Designing a nanobody against a Pseudomonas aeruginosa ACT domain-containing protein

The binder covers a patch of strands, loops and one helix end on an ACT domain-containing protein from Pseudomonas aeruginosa. All structures and outcomes here are computed, and none has been checked by experiment.

Target sequence: CRASAWSPSTAARPWGRSSSIIVSMRNKPGALHELLVPFHNNGIDLTRIETRPSRSGKWTYVFFIDFVGHHKEPLIKDVLEKIGQEAVALKVLGSYPKAVL

Starting nanobody: EVQLQASGGGFVQPGGSLRLSCAASGYTEEPLYMGWFRQAPGKEREFVSAIRLIGGSDTYYADSVKGRFTISRDNSKNTVYLQMNSLRAEDTATYYCAPVSKREILSGSYDYDYWGQGTQVTVSS

Predicted complex (target, then binder):
């Protein structure tokens, strides 16, 4: 008896989704390390990290981070929750198709 | 530029009440939490209370103020309030508000370079 088989599912796309966030961290030694650890521990590739000095410079450093993954993926949600425990502010700007060519 | 304005302080008799307000502006992104701190003359600044601004309504209180102080926010404004009831002489201090992280709330470690203007609360004895 021949088992009904699914057609081969669409393989993982050769390109994925990327996401952008804005994170405000306390302006202190080790803030960048604390921000990056969850990405490293979960194997999430960072594609951009940009900082802008706060106009006051006294409260926070603001990071603009792009990374591989969609912000609604369970792994990404876990990472963002961990970042949110350390952050003063966190905003997900969105997810977009990653350019591959 | 970030600006923090604490107001509503004054003189009050023991057992009395005051309501403090914290207006904040100039943030690139709204903070996840806002906190109240106080500093009496000759003492270190200490945590009083904090409230979650985004994605929830969690509140936190120092043990010394639980049951007497209530933190709240105005949903339509970027303003946080501290209702202080049953005031005691020990509550006399300058009160400050500041954005905080959850880690700072839980650890109690607050070493900031800038706090803005505070508001004086004096409980007469």
């Amino acid at each position: 008896c021949r088992a009904s088989a699914w057609s081969p599912s669409t393989a993982a796309r050769p390109w994925g989704r990327s996401s952008s966030i804005i994170v405000s961290m306390r302006n202190k030694p080790g803030a960048l390390h604390e921000l990056l650890v969850p990405f490293h521990n979960n194997g999430i590739d960072l594609t951009r990290i940009e900082t802008r000095p706060s106009r006051s410079g006294k409260w926070t450093y603001v990071f603009f981070i792009d990374f591989v993954g969609h912000h609604k993926e369970p792994l990404i949600k876990d990472v963002l929750e961990k970042i949110g425990q350390e952050a003063v502010a966190l905003k997900v700007l969105g997810s977009y198709p990653k350019a591959v060519l | 530029e970030v600006q923090l304005q604490a107001s509503g302080g004054g003189f009050v008799q023991p057992g009395g009440s005051l309501r403090l307000s914290c207006a904040a502006s100039g943030y690139t992104e709204e903070p996840l939490y806002m906190g109240w701190f106080r500093q009496a003359p000759g003492k270190e600044r200490e945590f009083v209370s904090a409230i979650r601004l985004i994605g929830g309504s969690d509140t936190y209180y120092a043990d010394s103020v639980k049951g007497r102080f209530t933190i709240s926010r105005d949903n339509s404004k970027n303003t946080v309030y501290l209702q202080m009831n049953s005031l005691r002489a020990e509550d006399t201090a300058t009160y400050y508000c500041a954005p905080v992280s959850k880690r700072e709330i839980l650890s109690g470690s607050y070493d900031y370079d800038y706090w803005g203007q505070g508001t004086q609360v004096t409980v007469s004895s």

Numbering runs sequentially along each chain, without an antibody scheme. Each trial makes replacements in the incumbent, the leading binder at that point, and is judged against it.

Trial 1. The binder's CDR1 residue Glu29 lies against target Ile22 and Lys91, forming a salt bridge with the lysine. What does E29L do? Prediction: It comes out ahead and becomes the incumbent. Leucine gives up the salt bridge but keeps both neighbours and adds target Ala89, while binder Glu104 settles against target Arg26. These strand residues, including the lysine's hydrocarbon stem, probably suit a nonpolar partner.

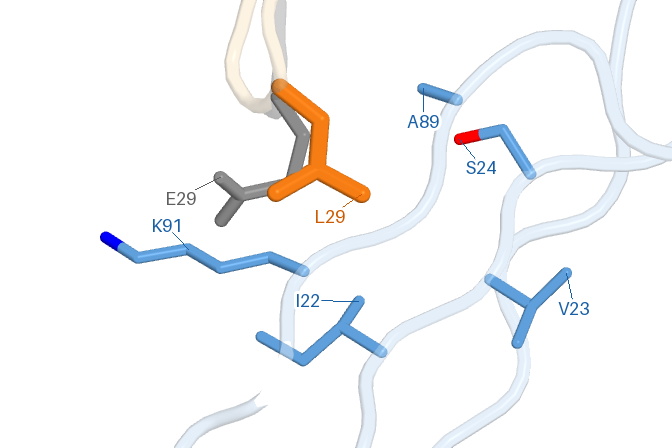
E29L near target Ile22, Ala89 and Lys91, with the old side chain gray, the new one orange and target residues blue. Each close-up shows one of several predicted models, with close polar atoms joined by dashes; the text follows the consensus of the predictions, so the two can differ.

Trial 2. Binder Leu32, also in CDR1, rests on target Gly84 and Ala89 and makes a backbone hydrogen bond with target Val88. How does L32N fare? Prediction: The effect is negative. The hydrogen bond survives, but the contacts with Gly84 and Ala89 disappear, and small gains elsewhere do not compensate. A polar amide seems a poor cover for this nonpolar spot.

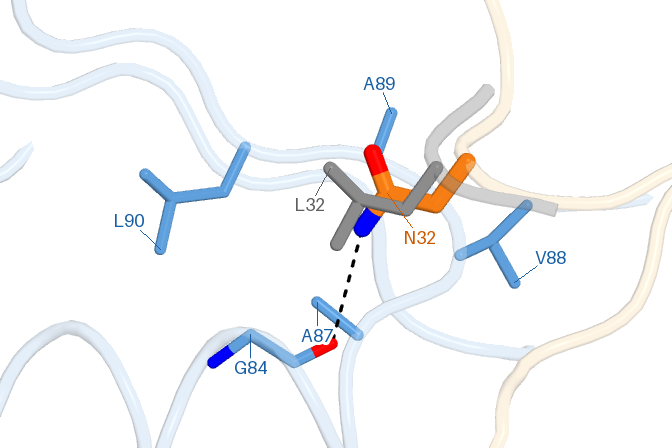
L32N beside target Gly84, Val88 and Ala89.

Trial 3. In the binder's CDR3, Ser101 grazes target Arg26 and Gln85 through Val88, while Asp111 has no lasting partner. What follows from S101Y with D111E? Prediction: The pair falls far behind. Tyrosine adds contacts, including a hydrogen bond to the Arg26 backbone, and Glu111 brushes target Arg26 and Lys28, but binder Glu104 no longer lies against Arg26. The ring may crowd the site, though neither replacement is tested alone.

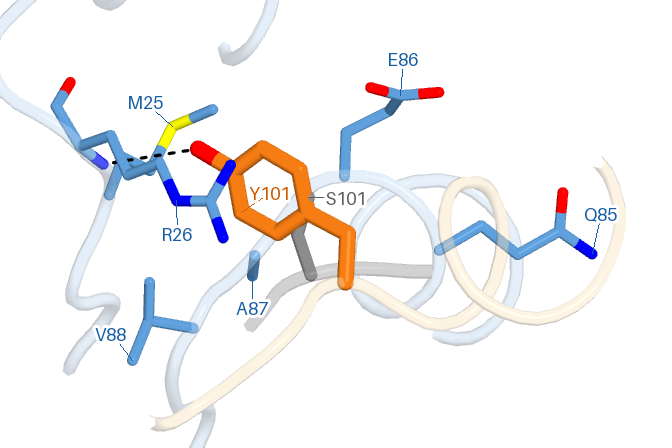
S101Y among target Arg26, Glu86, Ala87 and Val88.

Trial 4. Binder Arg103 in CDR3 forms a salt bridge with target Glu86 and a backbone hydrogen bond with target Gln85. What if R103Y accompanies S101T at the lightly engaged serine? Prediction: Little changes, and the incumbent stays. Tyr103 loses the salt bridge but retains the backbone bond and contact with Glu86. Thr101 nestles against target Glu86, Ala87 and Val88, so gains and losses may cancel.

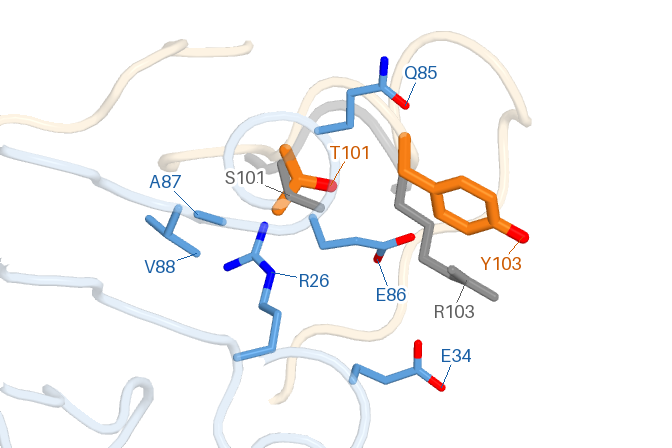
S101T and R103Y near target Gln85, Glu86 and Val88.

Trial 5. Binder Gly26 in CDR1 makes no consistent contact with the target. What is the effect of G26Q? Prediction: The result is about level, and the replacement is not kept. Glutamine finds no partner either, although binder Glu1 now meets target Ser56.

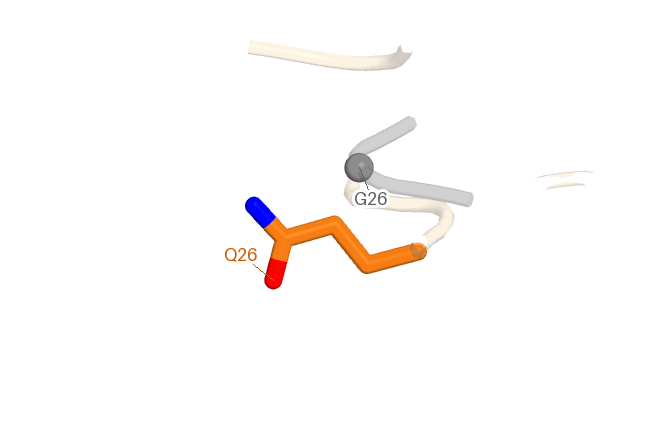
G26Q, with the old binder overlaid on the new pose and no target residue near enough to draw.

Trial 6. Binder Leu29 covers target Ile22, Ala89 and Lys91, whereas Ile54 in CDR2 stays clear of the target. How do L29D and I54F perform? Prediction: They come out behind. Asp29 only skims target Ser24, Ser54 and Ser56, and Phe54 engages nothing. Binder Glu30 picks up a salt bridge with Lys91, but losing the leucine's nonpolar cover probably matters more.

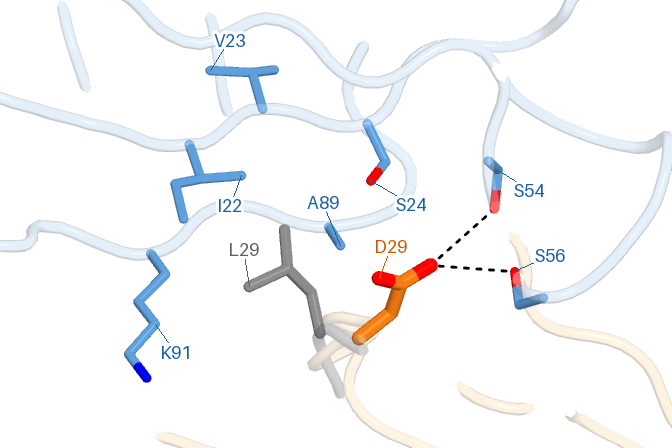
L29D with target Ile22, Ser24, Ala89 and Lys91.

Trial 7. Binder Tyr112 in CDR3 leans on target Arg26, and its neighbour Asp111 is unengaged. Where do D111N and Y112Q leave the design? Prediction: It roughly ties with the incumbent, which stays. Gln112 hydrogen-bonds to Arg26, and Asn111 lightly touches target Arg26 and Lys28. A polar bond can apparently stand in for the ring's contact.

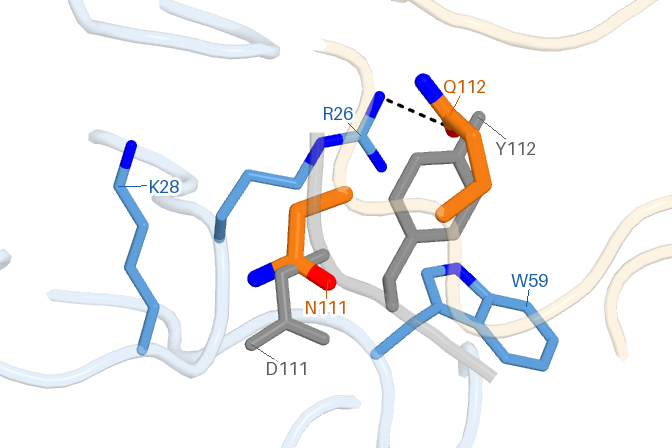
Y112Q and D111N near target Arg26 and Lys28.

Trial 8. Binder Leu29 sits on the strand patch, Ile54 is free, and Arg103 pairs with target Glu86. What happens with L29D, I54F and R103S together? Prediction: The effect is strongly negative. Asp29 hydrogen-bonds to target Ser24, while Ser103 keeps the backbone bond and hydrogen-bonds to Glu86. Binder Tyr114 loses target Trp59. Only R103S distinguishes this from trial 6, suggesting an added cost. Given trial 4, lost bulk against Glu86 may matter more than lost charge.

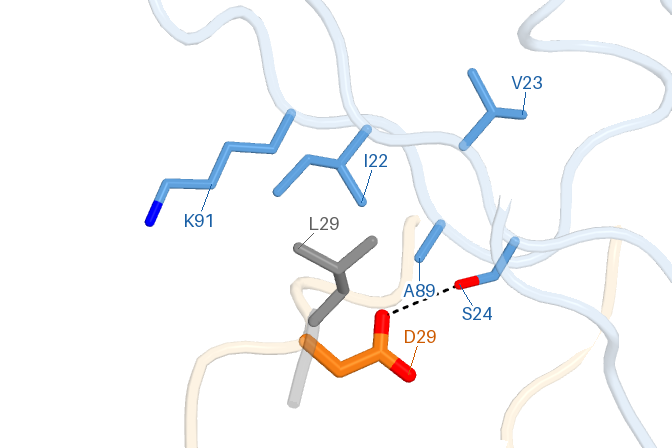
L29D alongside target Ile22, Ser24 and Lys91.

Trial 9. Binder Glu30 in CDR1 makes only glancing contact with target Ala89. What does E30W bring? Prediction: There is no appreciable change, so the incumbent remains. Tryptophan also just brushes Ala89, and its extra surface seems to go unused.

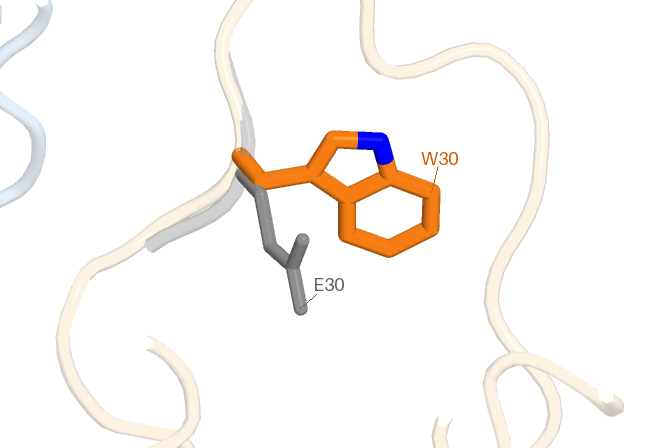
E30W, with no target residue near enough to draw.

Trial 10. Binder Arg103 and Glu104 form salt bridges with target Glu86 and Arg26 respectively, and binder Tyr112 also touches Arg26. What comes of R103Y, E104Y and Y112V? Prediction: The variant lands far behind, with no reliable binding arrangement. Since Tyr103 is tolerated in trial 4, disturbing both of these Arg26 partners is a plausible cause.

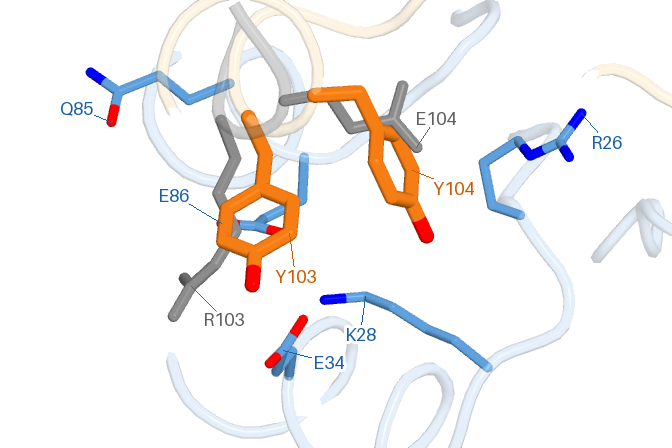
R103Y and E104Y near target Arg26, Gln85 and Glu86.

Trial 11. Binder Pro99 in CDR3 touches target Trp59, and its backbone hydrogen-bonds to target Arg26. Binder Leu29 covers the strand patch, and Asp111 is free. How do L29E, P99R and D111W fare? Prediction: The effect is heavily negative, and the binder cannot be placed with confidence. Restoring Glu29 undoes trial 1, and Arg99 might reshape the loop or repel Arg26, but the causes cannot be separated.

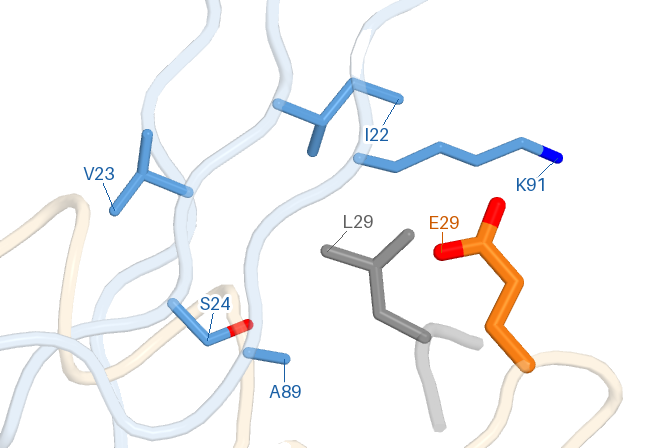
L29E, overlaid on the earlier pose, near target Ile22, Ala89 and Lys91.

Trial 12. Beside binder Leu29 and its strand patch, Glu30 and Pro31 skim target Ala89, with the proline also near target Val88. What do L29M, E30V and P31R yield? Prediction: They trail by a wide margin, leaving the complex uncertain. Losing proline's rigidity could unsettle CDR1, and methionine cannot be judged separately.

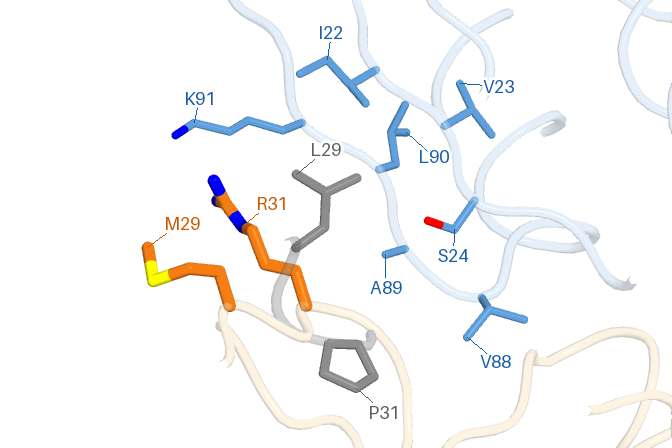
L29M and P31R, overlaid on the earlier pose, near target Ile22, Val88 and Ala89.

Trial 13. Binder Pro31 and Ser101 both graze target Val88, while Glu104 pairs with target Arg26. What is the result of P31Y, S101W and E104Y? Prediction: This combination comes out far behind, without a trustworthy docking position. Crowding by the rings and loss of the salt bridge are both possible reasons.

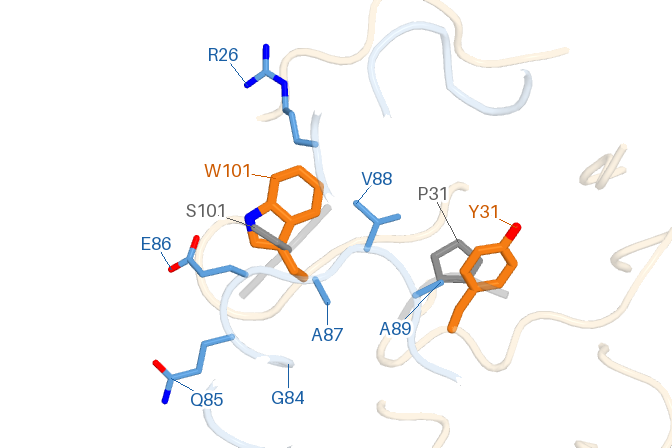
S101W and P31Y near target Arg26, Glu86, Val88 and Ala89.

Trial 14. Binder Tyr27 in CDR1 has no stable target partner, and Glu104 holds target Arg26. How does Y27R with E104G compare? Prediction: The effect is sharply negative, and no dependable pose emerges. Glycine removes the salt bridge and may loosen CDR3, although Tyr27 could also matter for loop shape.

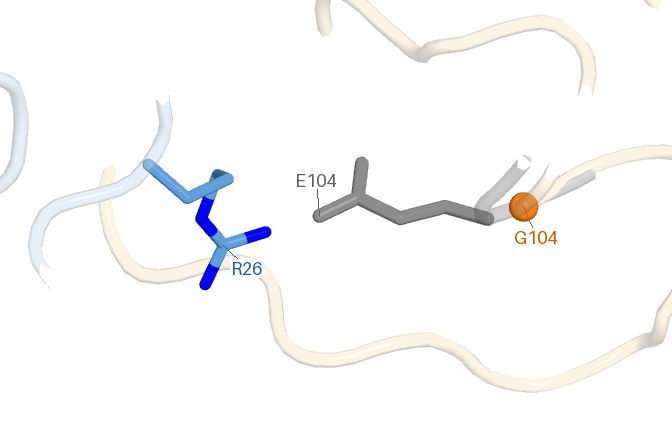
E104G beside target Arg26.

Trial 15. In the binder's CDR3, Ser107 is unengaged and Asp113 faintly touches target Lys58. What do S107T and D113M do? Prediction: The pair comes out ahead and forms the new incumbent. Met113 lies against target Arg26, and binder Tyr112 gains target Lys28. Thr107 touches nothing, so methionine covering the arginine's stem is the likelier explanation, though it is not isolated.

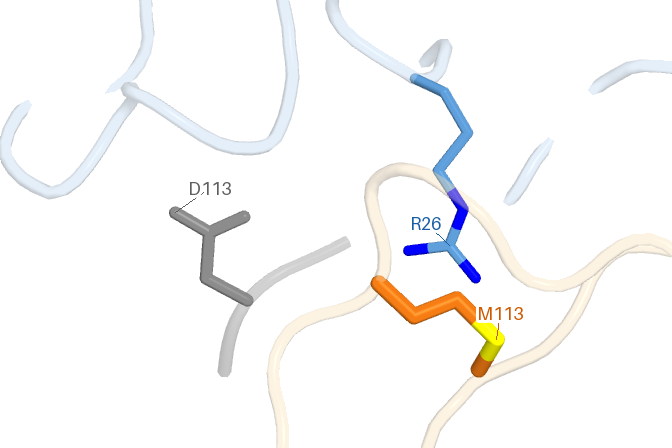
D113M near target Arg26, with the old binder overlaid on the new pose.

Trial 16. Binder Tyr114 in CDR3 rests on target Trp59, while Gly26 and Tyr110 lack steady partners. What follows from G26Q, Y110F and Y114A? Prediction: The effect is positive, and all three are kept. Ala114 still meets Trp59, and Gln26 and Phe110 remain unengaged. G26Q alone is neutral in trial 5, and the contacts do not explain this gain.

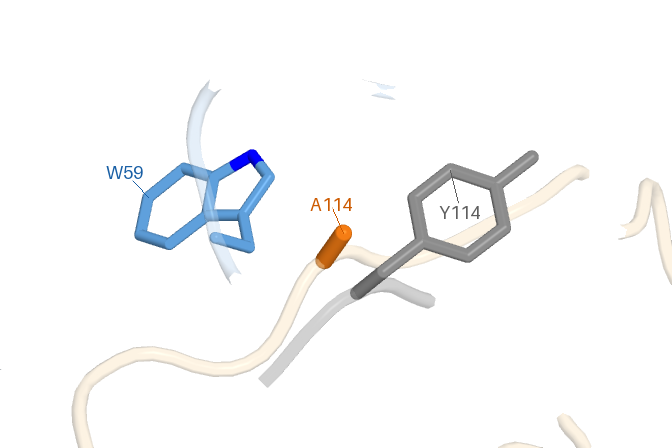
Y114A beside target Trp59.

The best design overall carries G26Q, E29L, S107T, Y110F, D113M and Y114A. It comes out far ahead of the start in the prediction, with a confidently modelled interface.

Final nanobody: EVQLQASGGGFVQPGGSLRLSCAASQYTLEPLYMGWFRQAPGKEREFVSAIRLIGGSDTYYADSVKGRFTISRDNSKNTVYLQMNSLRAEDTATYYCAPVSKREILTGSFDYMAWGQGTQVTVSS

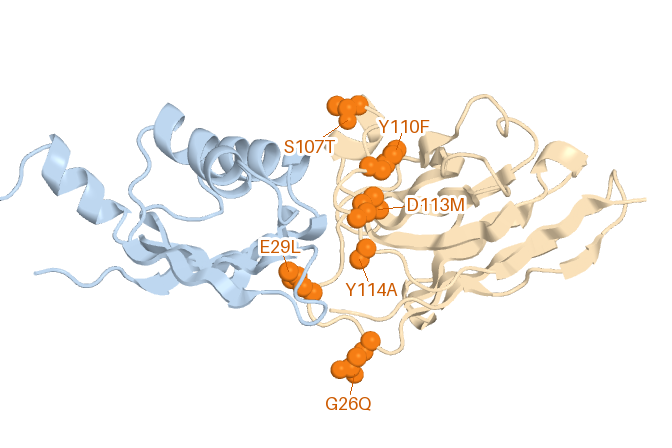
The final complex, with the target pale blue, the binder pale orange and side chains that differ from the start as orange spheres.

For this target, the predictions favor leucine at binder positions 29 and 32, covering target Ile22, Ala89, Lys91 and Gly84. Backbone hydrogen bonds from binder positions 32 and 103 to target Val88 and Gln85 hold the same region. A large side chain at 103, arginine or apparently tyrosine, suits target Glu86.

Target Arg26 is best surrounded by the binder's Pro99 backbone, an acidic Glu104, and Tyr112 and Met113 alongside, although glutamine appears tolerable at 112. Alanine suffices at binder position 114 against target Trp59.

The predictions discourage acidic residues at binder position 29 and asparagine at 32. On the less certain evidence of combined replacements, they also argue against large rings at 101, serine at 103, and removing Glu104, Pro31 or Pro99.